Student: The target is small ribosomal subunit protein bS20: MINKSAEKRERQNSVRRMRNRAAKSTMRTAIKKFDAAIVAGDKDAAASAMDLSFKLLDSTASKGIIHSNTASRKKARLHARFNKLNKEQTAVQA

The starting minibinder is: SEKEKKKIRKIIKKLKRTIRKLLKAAKKLVRIAVNNDNLSKKESDRILRKIRKLGKARRKAERKLIKANKKLRQ

Co-folded model of the target and the binder:
Amino acid sequence: MINKSAEKRERQNSVRRMRNRAAKSTMRTAIKKFDAAIVAGDKDAAASAMDLSFKLLDSTASKGIIHSNTASRKKARLHARFNKLNKEQTAVQA
Amino acid sequence: SEKEKKKIRKIIKKLKRTIRKLLKAAKKLVRIAVNNDNLSKKESDRILRKIRKLGKARRKAERKLIKANKKLRQ
Repeated sequence: MINKSAEKRERQNSVRRMRNRAAKSTMRTAIKKFDAAIVAGDKDAAASAMDLSFKLLDSTASKGIIHSNTASRKKARLHARFNKLNKEQTAVQA
Repeated sequence: SEKEKKKIRKIIKKLKRTIRKLLKAAKKLVRIAVNNDNLSKKESDRILRKIRKLGKARRKAERKLIKANKKLRQ
């Protein structure tokens, strides 16, 4: 005899796992775009990618998919890299 | 001496042109790599390696530019 409540819970768990993987993938893609923009020295693309990454990090943490401390650390790292790029380009212009 | 400063200014001008060219090339590749969802992993990795190479060359030229500007102040 199959337990219908257990089958429903497993189906719901499977959907949740797929949704969580999709959210993490979207978040990682945004961070990858930021990393590429930083390496290329493209401040405008980096700023746009950082804004999107912040929104996705916050959203993903709000859903419990990642811990809020993880989101905070990643945001701090992105911001530090962006500030370093701006500082380096200002020194070049001087 | 004014003769040495003139040489340094020529170097600075060339370095600024090189930096602009490298930035322009890298920006084009960034837009291709991150906006084109149809790229294979192999194609994407190839473009990212080229972006890194251009970025390394640009940073090297930027370091030289900073040194040249410092010498101009002396």

All structures and binding changes here come from computational predictions, not measurements.

The first step pairs K27N with N69M. Binder Lys27, in helix 1, rests against target Asp42, while binder Asn69, in helix 2, grazes target Val92 and Ala94. Is the pair deleterious to binding?

Tutor: Yes, it is predicted to be strongly deleterious, so the starting design remains the current lead. The variant cannot be placed reliably on the target. Losing a positive charge beside target Asp42 may matter, but the mutations are not separated here.

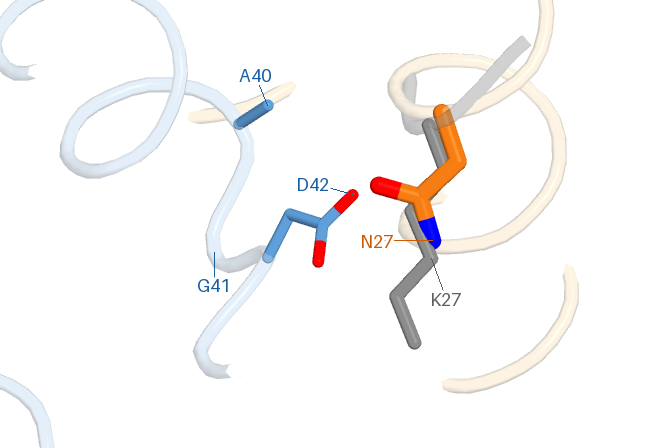
K27N laid onto the earlier pose, with the old side chain gray, the new one orange, and target Ala40, Gly41 and Asp42 blue. Each close-up shows one of several predicted models, with close polar atoms joined by dashes; a bond that most other predictions lack is treated as absent in the text.

Student: In helix 2, Arg52 leans on target Val39, and Arg58 hydrogen-bonds to that valine's backbone. Do R52G and R58F improve or worsen binding?

Tutor: They greatly worsen predicted binding and are dropped. No dependable arrangement emerges. Phenylalanine's side chain cannot donate that hydrogen bond, and glycine can loosen a helix, so either could be responsible.

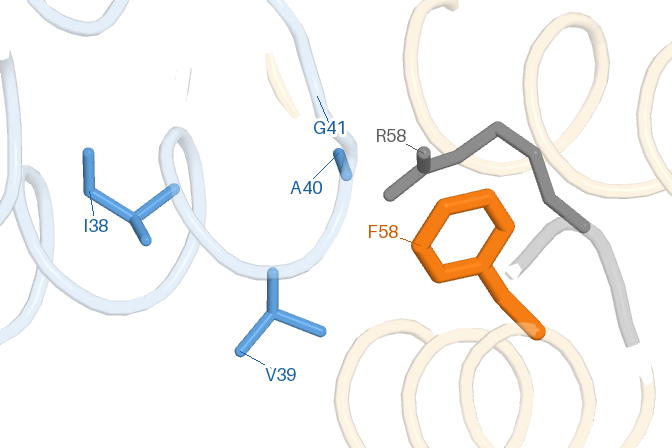
R58F with target Ile38, Val39, Ala40 and Gly41.

Student: Ile51, in helix 2, sits against target Val39 and Ala40. After I51M, does binding go down?

Tutor: Yes, predicted binding falls sharply, and isoleucine stays. The binder's placement becomes uncertain. Both residues are hydrophobic, which suggests this patch prefers isoleucine's compact, branched shape to a longer, flexible chain.

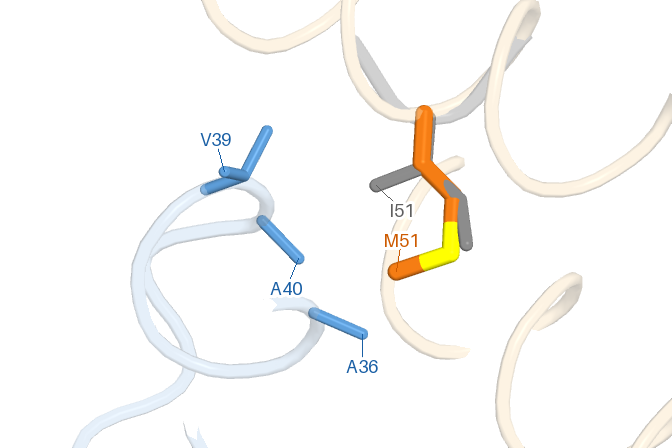
I51M laid onto the earlier pose, with target Ala36, Val39 and Ala40.

Student: Val30, in helix 1, contacts target Ala37, and binder Asn69 skims target Val92 and Ala94. Imagine the current lead with V30H and N69I. How does its affinity compare?

Tutor: Predicted affinity is lower, so neither is kept. There is no trustworthy pose to inspect. A larger, polar histidine may fit poorly against target Ala37, though N69I could also contribute.

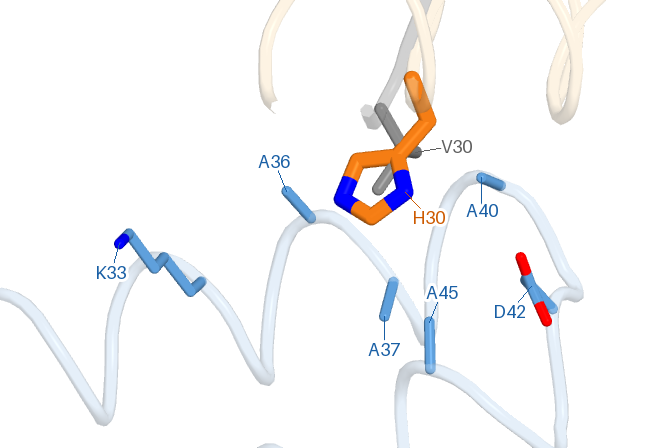
V30H with target Lys33, Ala36, Ala37, Ala40, Asp42 and Ala45.

Student: Is R58N alone deleterious? It replaces the binder arginine that bonds to the backbone of target Val39.

Tutor: Yes, the prediction is deleterious, and Arg58 stays. The new contacts are unresolved. Asparagine can donate hydrogen bonds too, so arginine's reach or charge probably matters, which also fits the loss with the pair containing R58F.

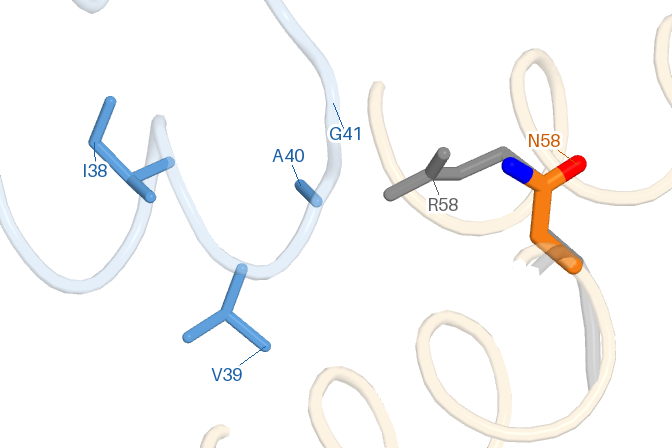
R58N laid onto the earlier pose, with target Ile38, Val39, Ala40 and Gly41.

Student: In helix 1, Lys16 has no consistent target partner, and Val34 lies against target Lys33. Do K16R and V34N improve or worsen binding?

Tutor: They improve predicted binding, and both enter the current lead. Binder Arg16 also lacks a regular partner, Asn34 only brushes target Lys33, and binder Val30 loses its packing against target Ala37. These contacts do not explain the gain.

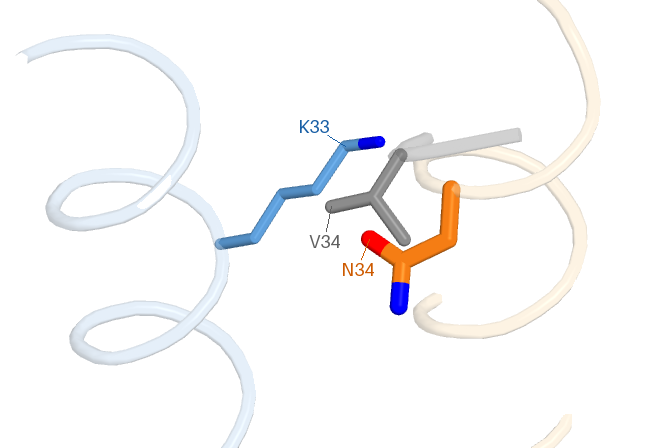
V34N with target Lys33.

Student: In helix 2, Ser44 just reaches target Lys32, and Glu62 rests on target Val92. Does binding go down after S44I and E62W?

Tutor: Yes, modelled binding drops steeply, and both are discarded. No clear docking position is found. Tryptophan might crowd target Val92, but its effect cannot be told apart from that of S44I.

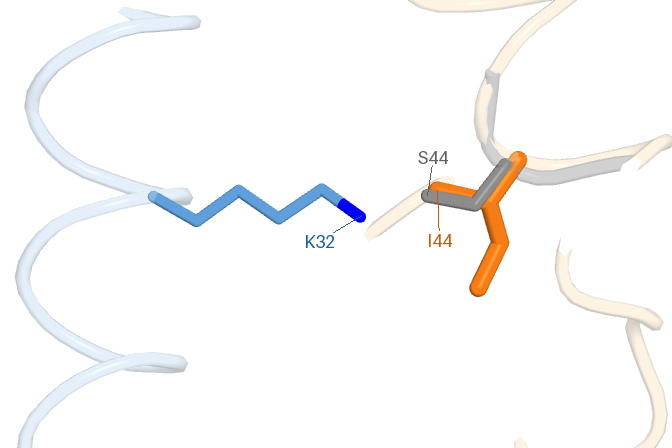
S44I laid onto the earlier pose, with target Lys32.

Student: Binder Asn69 now grazes only target Ala94. Suppose N69M is the sole change. How does affinity compare?

Tutor: Computed affinity is higher, so Met69 joins the current lead. It lightly touches target Val92 and Ala94, and a flexible hydrophobic chain plausibly suits those nonpolar neighbors. This points to K27N as the trouble in the first step, although the background has since changed.

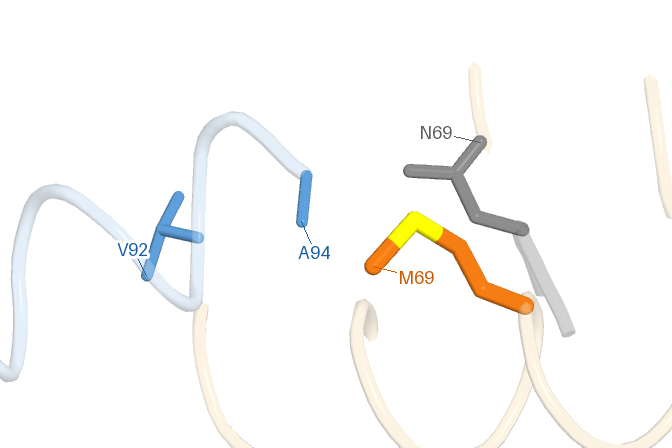
N69M with target Val92 and Ala94.

Student: In helix 2, Arg59 skims target Ile38, and Glu62 still meets target Val92. Are R59Q and E62K deleterious?

Tutor: Yes, severely so in the prediction, and neither is retained. The complex is too uncertain to read contacts from. Removing one positive charge and reversing a nearby negative one may upset the local electrostatics, but neither mutation can be singled out.

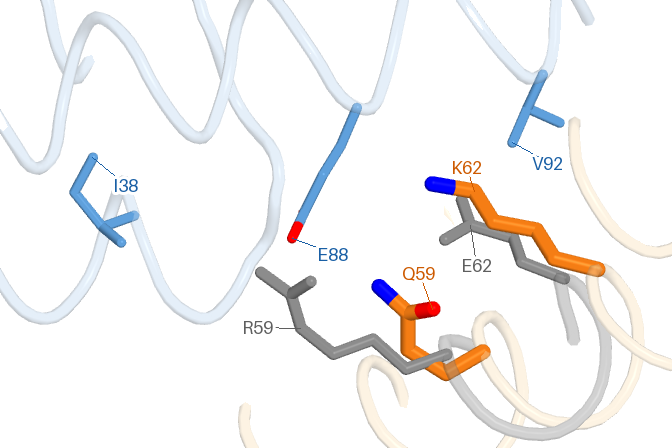
E62K and R59Q with target Ile38, Glu88 and Val92.

Student: Lys13, in helix 1, makes no lasting contact with the target. Does K13R improve or worsen binding?

Tutor: Neither; the prediction looks neutral, and Lys13 stays. Arginine finds no steady partner either, so this is probably just an exchange of like charges outside the interface.

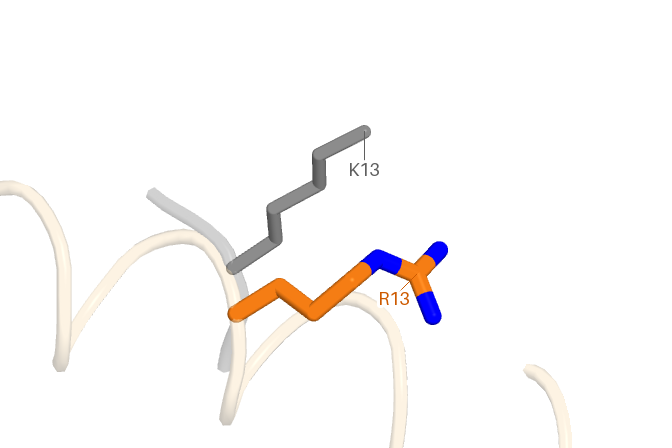
K13R, with no target residue near enough to draw.

Student: Ala26, in helix 1, sits against target Ala40, and binder Glu62 against target Val92. After A26G and E62A, does binding fall?

Tutor: No, predicted binding rises, and both are carried forward. Binder Gly26 only grazes target Ala40, and Ala62 brushes target Glu88 and Val92. Elsewhere on the binder, Arg16 gains a hydrogen bond to the backbone of target Ala94, Arg58 forms a salt bridge with target Glu88, and Leu65 settles against target Val92. Removing the binder's glutamate may ease repulsion with target Glu88 and free Arg58 to pair with it, though the credit belongs to both mutations together.

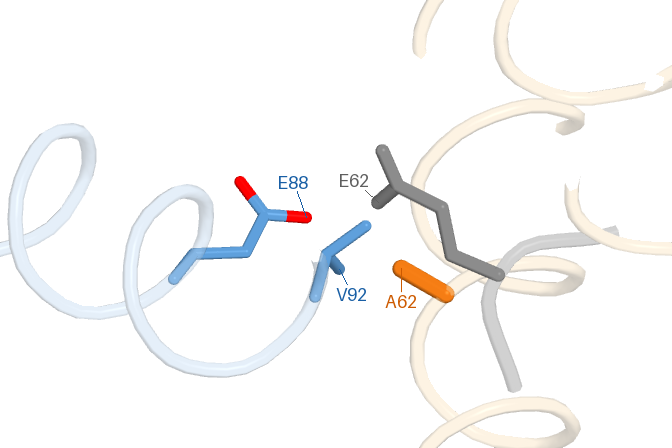
E62A with target Glu88 and Val92.

Student: Binder Lys27 contacts target Asp42, and Leu65, in helix 2, contacts target Val92. Picture a version with K27E and L65F. How does its affinity compare?

Tutor: Predicted affinity is roughly unchanged, so the current lead stands. Binder Glu27 still meets target Asp42, bringing like charges together, and Phe65 keeps the contact with target Val92. Binder Arg58 gains a hydrogen bond to the backbone of target Ala40, which might offset the repulsion.

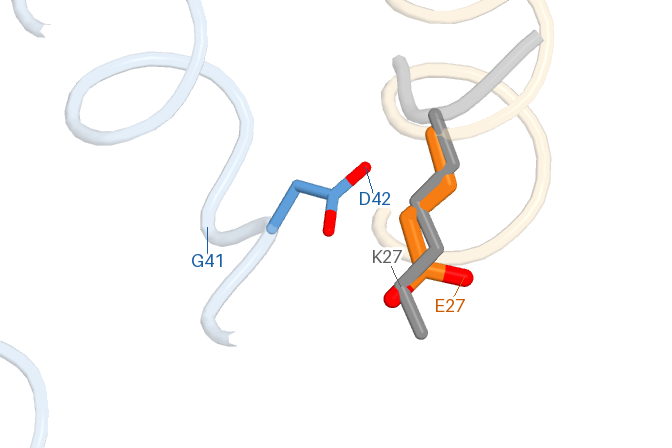
K27E with target Gly41 and Asp42.

Student: Binder Lys27 lies against target Asp42, and Ile66, in helix 2, against target Ala91. Is K27M with I66M deleterious?

Tutor: Yes, the predicted loss is large, and both are rejected. The binder shifts: Met27 merely skims target Ala40, and Met66 lies against target Lys87 and Glu88. Binder Arg16 gains a backbone hydrogen bond at target Ala91 and packing against target Val92 and Ala94, but binder Ile51 leaves target Val39 and Ala40. The new contacts apparently cannot make up for that lost anchor.

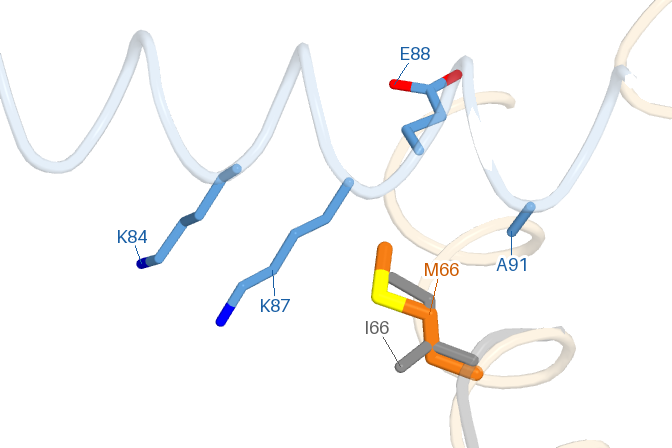
I66M, with the old binder laid onto the new pose, beside target Lys84, Lys87, Glu88 and Ala91.

Student: Asp37, in the binder's loop, has no stable target contact, while Leu65 rests on target Val92. Do D37S and L65V improve or worsen binding?

Tutor: They improve computed binding and become part of the current lead. Binder Val65 remains against target Val92, and Arg16 now nestles against target Val92 and Gln93. The smaller valine may leave the arginine more room, though the loop mutation could act indirectly.

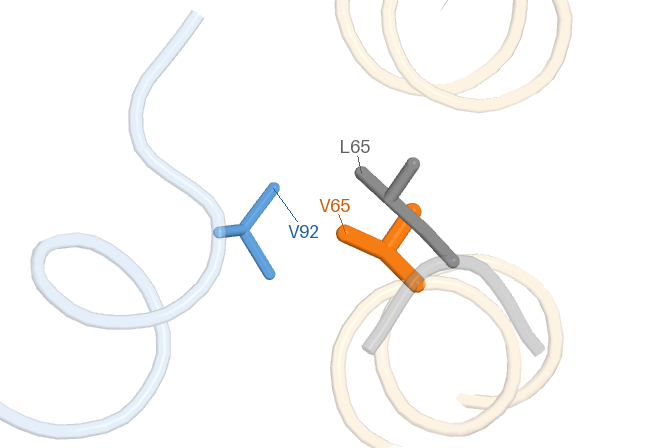
L65V with target Val92.

Student: Ile19, in helix 1, makes glancing contact with target Val92. Does binding go down after I19M?

Tutor: Yes, it is predicted to go down, so Ile19 stays. Methionine makes fuller contact with target Val92, and binder Arg52 gains contact with target Val39, but binder Arg16 loses its packing against target Val92 and Gln93. Methionine may be displacing a more useful neighbor.

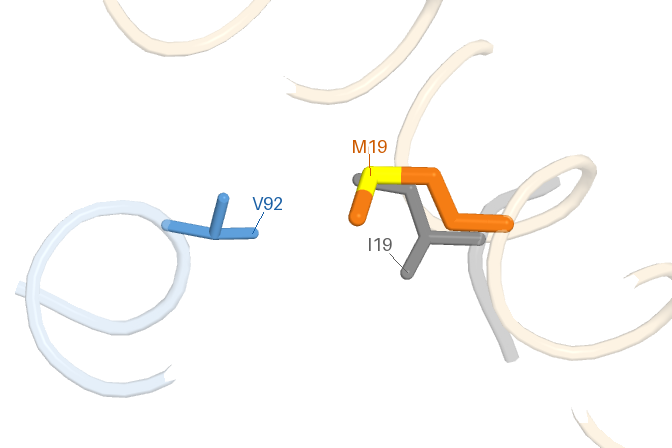
I19M with target Val92.

Student: Binder Gly26 grazes target Ala40, and Arg59 now brushes target Val39 and Glu88. Imagine adding G26V and R59K. How does affinity compare?

Tutor: Expected affinity is much lower, and neither is adopted. No reliable binding mode appears. Branched valine may sit awkwardly in the helix, or lysine may substitute poorly for arginine, but the cause is unresolved.

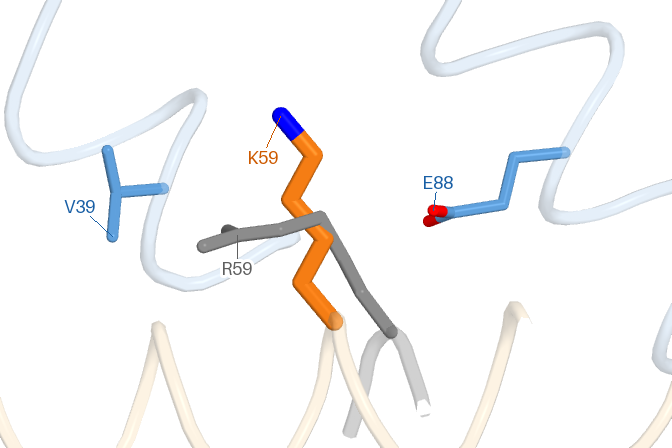
R59K with target Val39 and Glu88.

Student: Binder Arg16 lies along target Val92 and Gln93 and hydrogen-bonds to their backbones, while Gly26 just reaches target Ala40. Are R16I and G26A deleterious?

Tutor: Yes, predicted binding is far weaker, so the current lead holds. Binder Ile16 has no steady partner, and Ala62 loses its packing against target Glu88, although binder Ala26 and Arg52 gain packing against target Ala40 and Val39, respectively. Losing the arginine's hydrogen bonds seems the likeliest cause, though R16I is not tested alone.

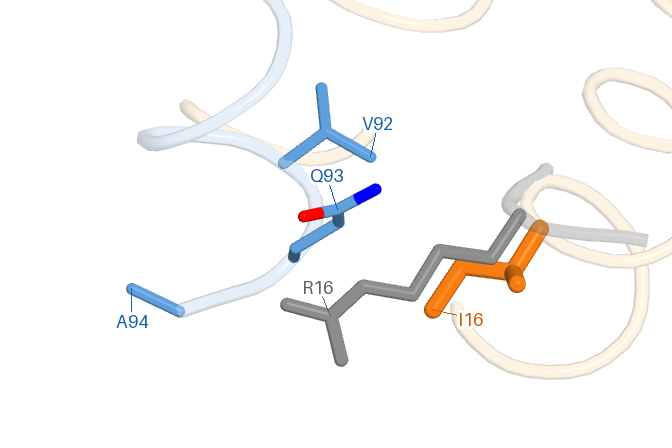
R16I with target Val92, Gln93 and Ala94.

Student: Does G26L alone, at that same light contact with target Ala40, improve or worsen binding?

Tutor: Neither; it is predicted to be about neutral, and Gly26 stays. Leucine presses against target Ala40, and binder Arg58 gains packing against target Ala40 and Gly41, but binder Ile51 loses target Val39. These changes may cancel. Since leucine is tolerated, size alone at position 26 is unlikely to explain the previous two losses.

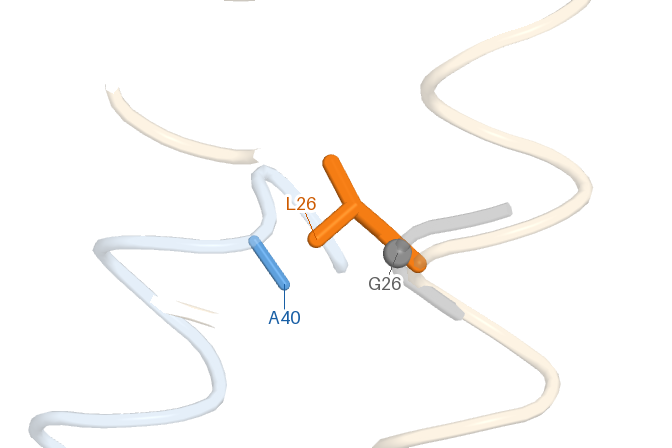
G26L with target Ala40.

Student: Which design comes out best overall?

Tutor: The current lead, carrying K16R, A26G, V34N, D37S, E62A, L65V and N69M. It is predicted to bind far better than the start, with a confidently modelled interface. Its sequence is: SEKEKKKIRKIIKKLRRTIRKLLKAGKKLVRIANNNSNLSKKESDRILRKIRKLGKARRKAARKVIKAMKKLRQ

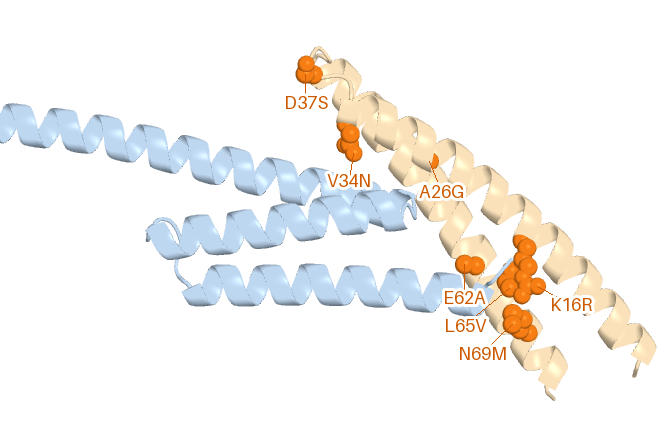
The final complex, with the target pale blue, the binder pale orange, and side chains that differ from the start as orange spheres.

Student: What does this target want from a binder?

Tutor: The predictions favor holding two target patches, Val39 to Asp42 and Glu88 to Ala94, with long arginines and compact hydrophobic residues. Binder Arg58 links them, bonding to the backbone of target Val39 and pairing with target Glu88, while binder Arg16 grips the backbone of target Val92 and Gln93.

For packing, they favor binder Ile51 against target Val39 and Ala40, Val65 against target Val92, and Ile66 against target Ala91, with methionine at binder position 69. Binder Leu23, Lys27 and Asn34 complete the interface at target Gly41, Asp42 and Lys33, respectively. A small, neutral residue at binder position 62 appears to suit target Glu88, though that evidence comes from paired mutations.

Single mutations argue against shortening binder Arg58 to asparagine or placing methionine at 19 or 51. With less certainty, the predictions also favor avoiding isoleucine at 16, tryptophan or lysine at 62, replacements for Arg59, and changes that pull Ile51 entirely off its patch.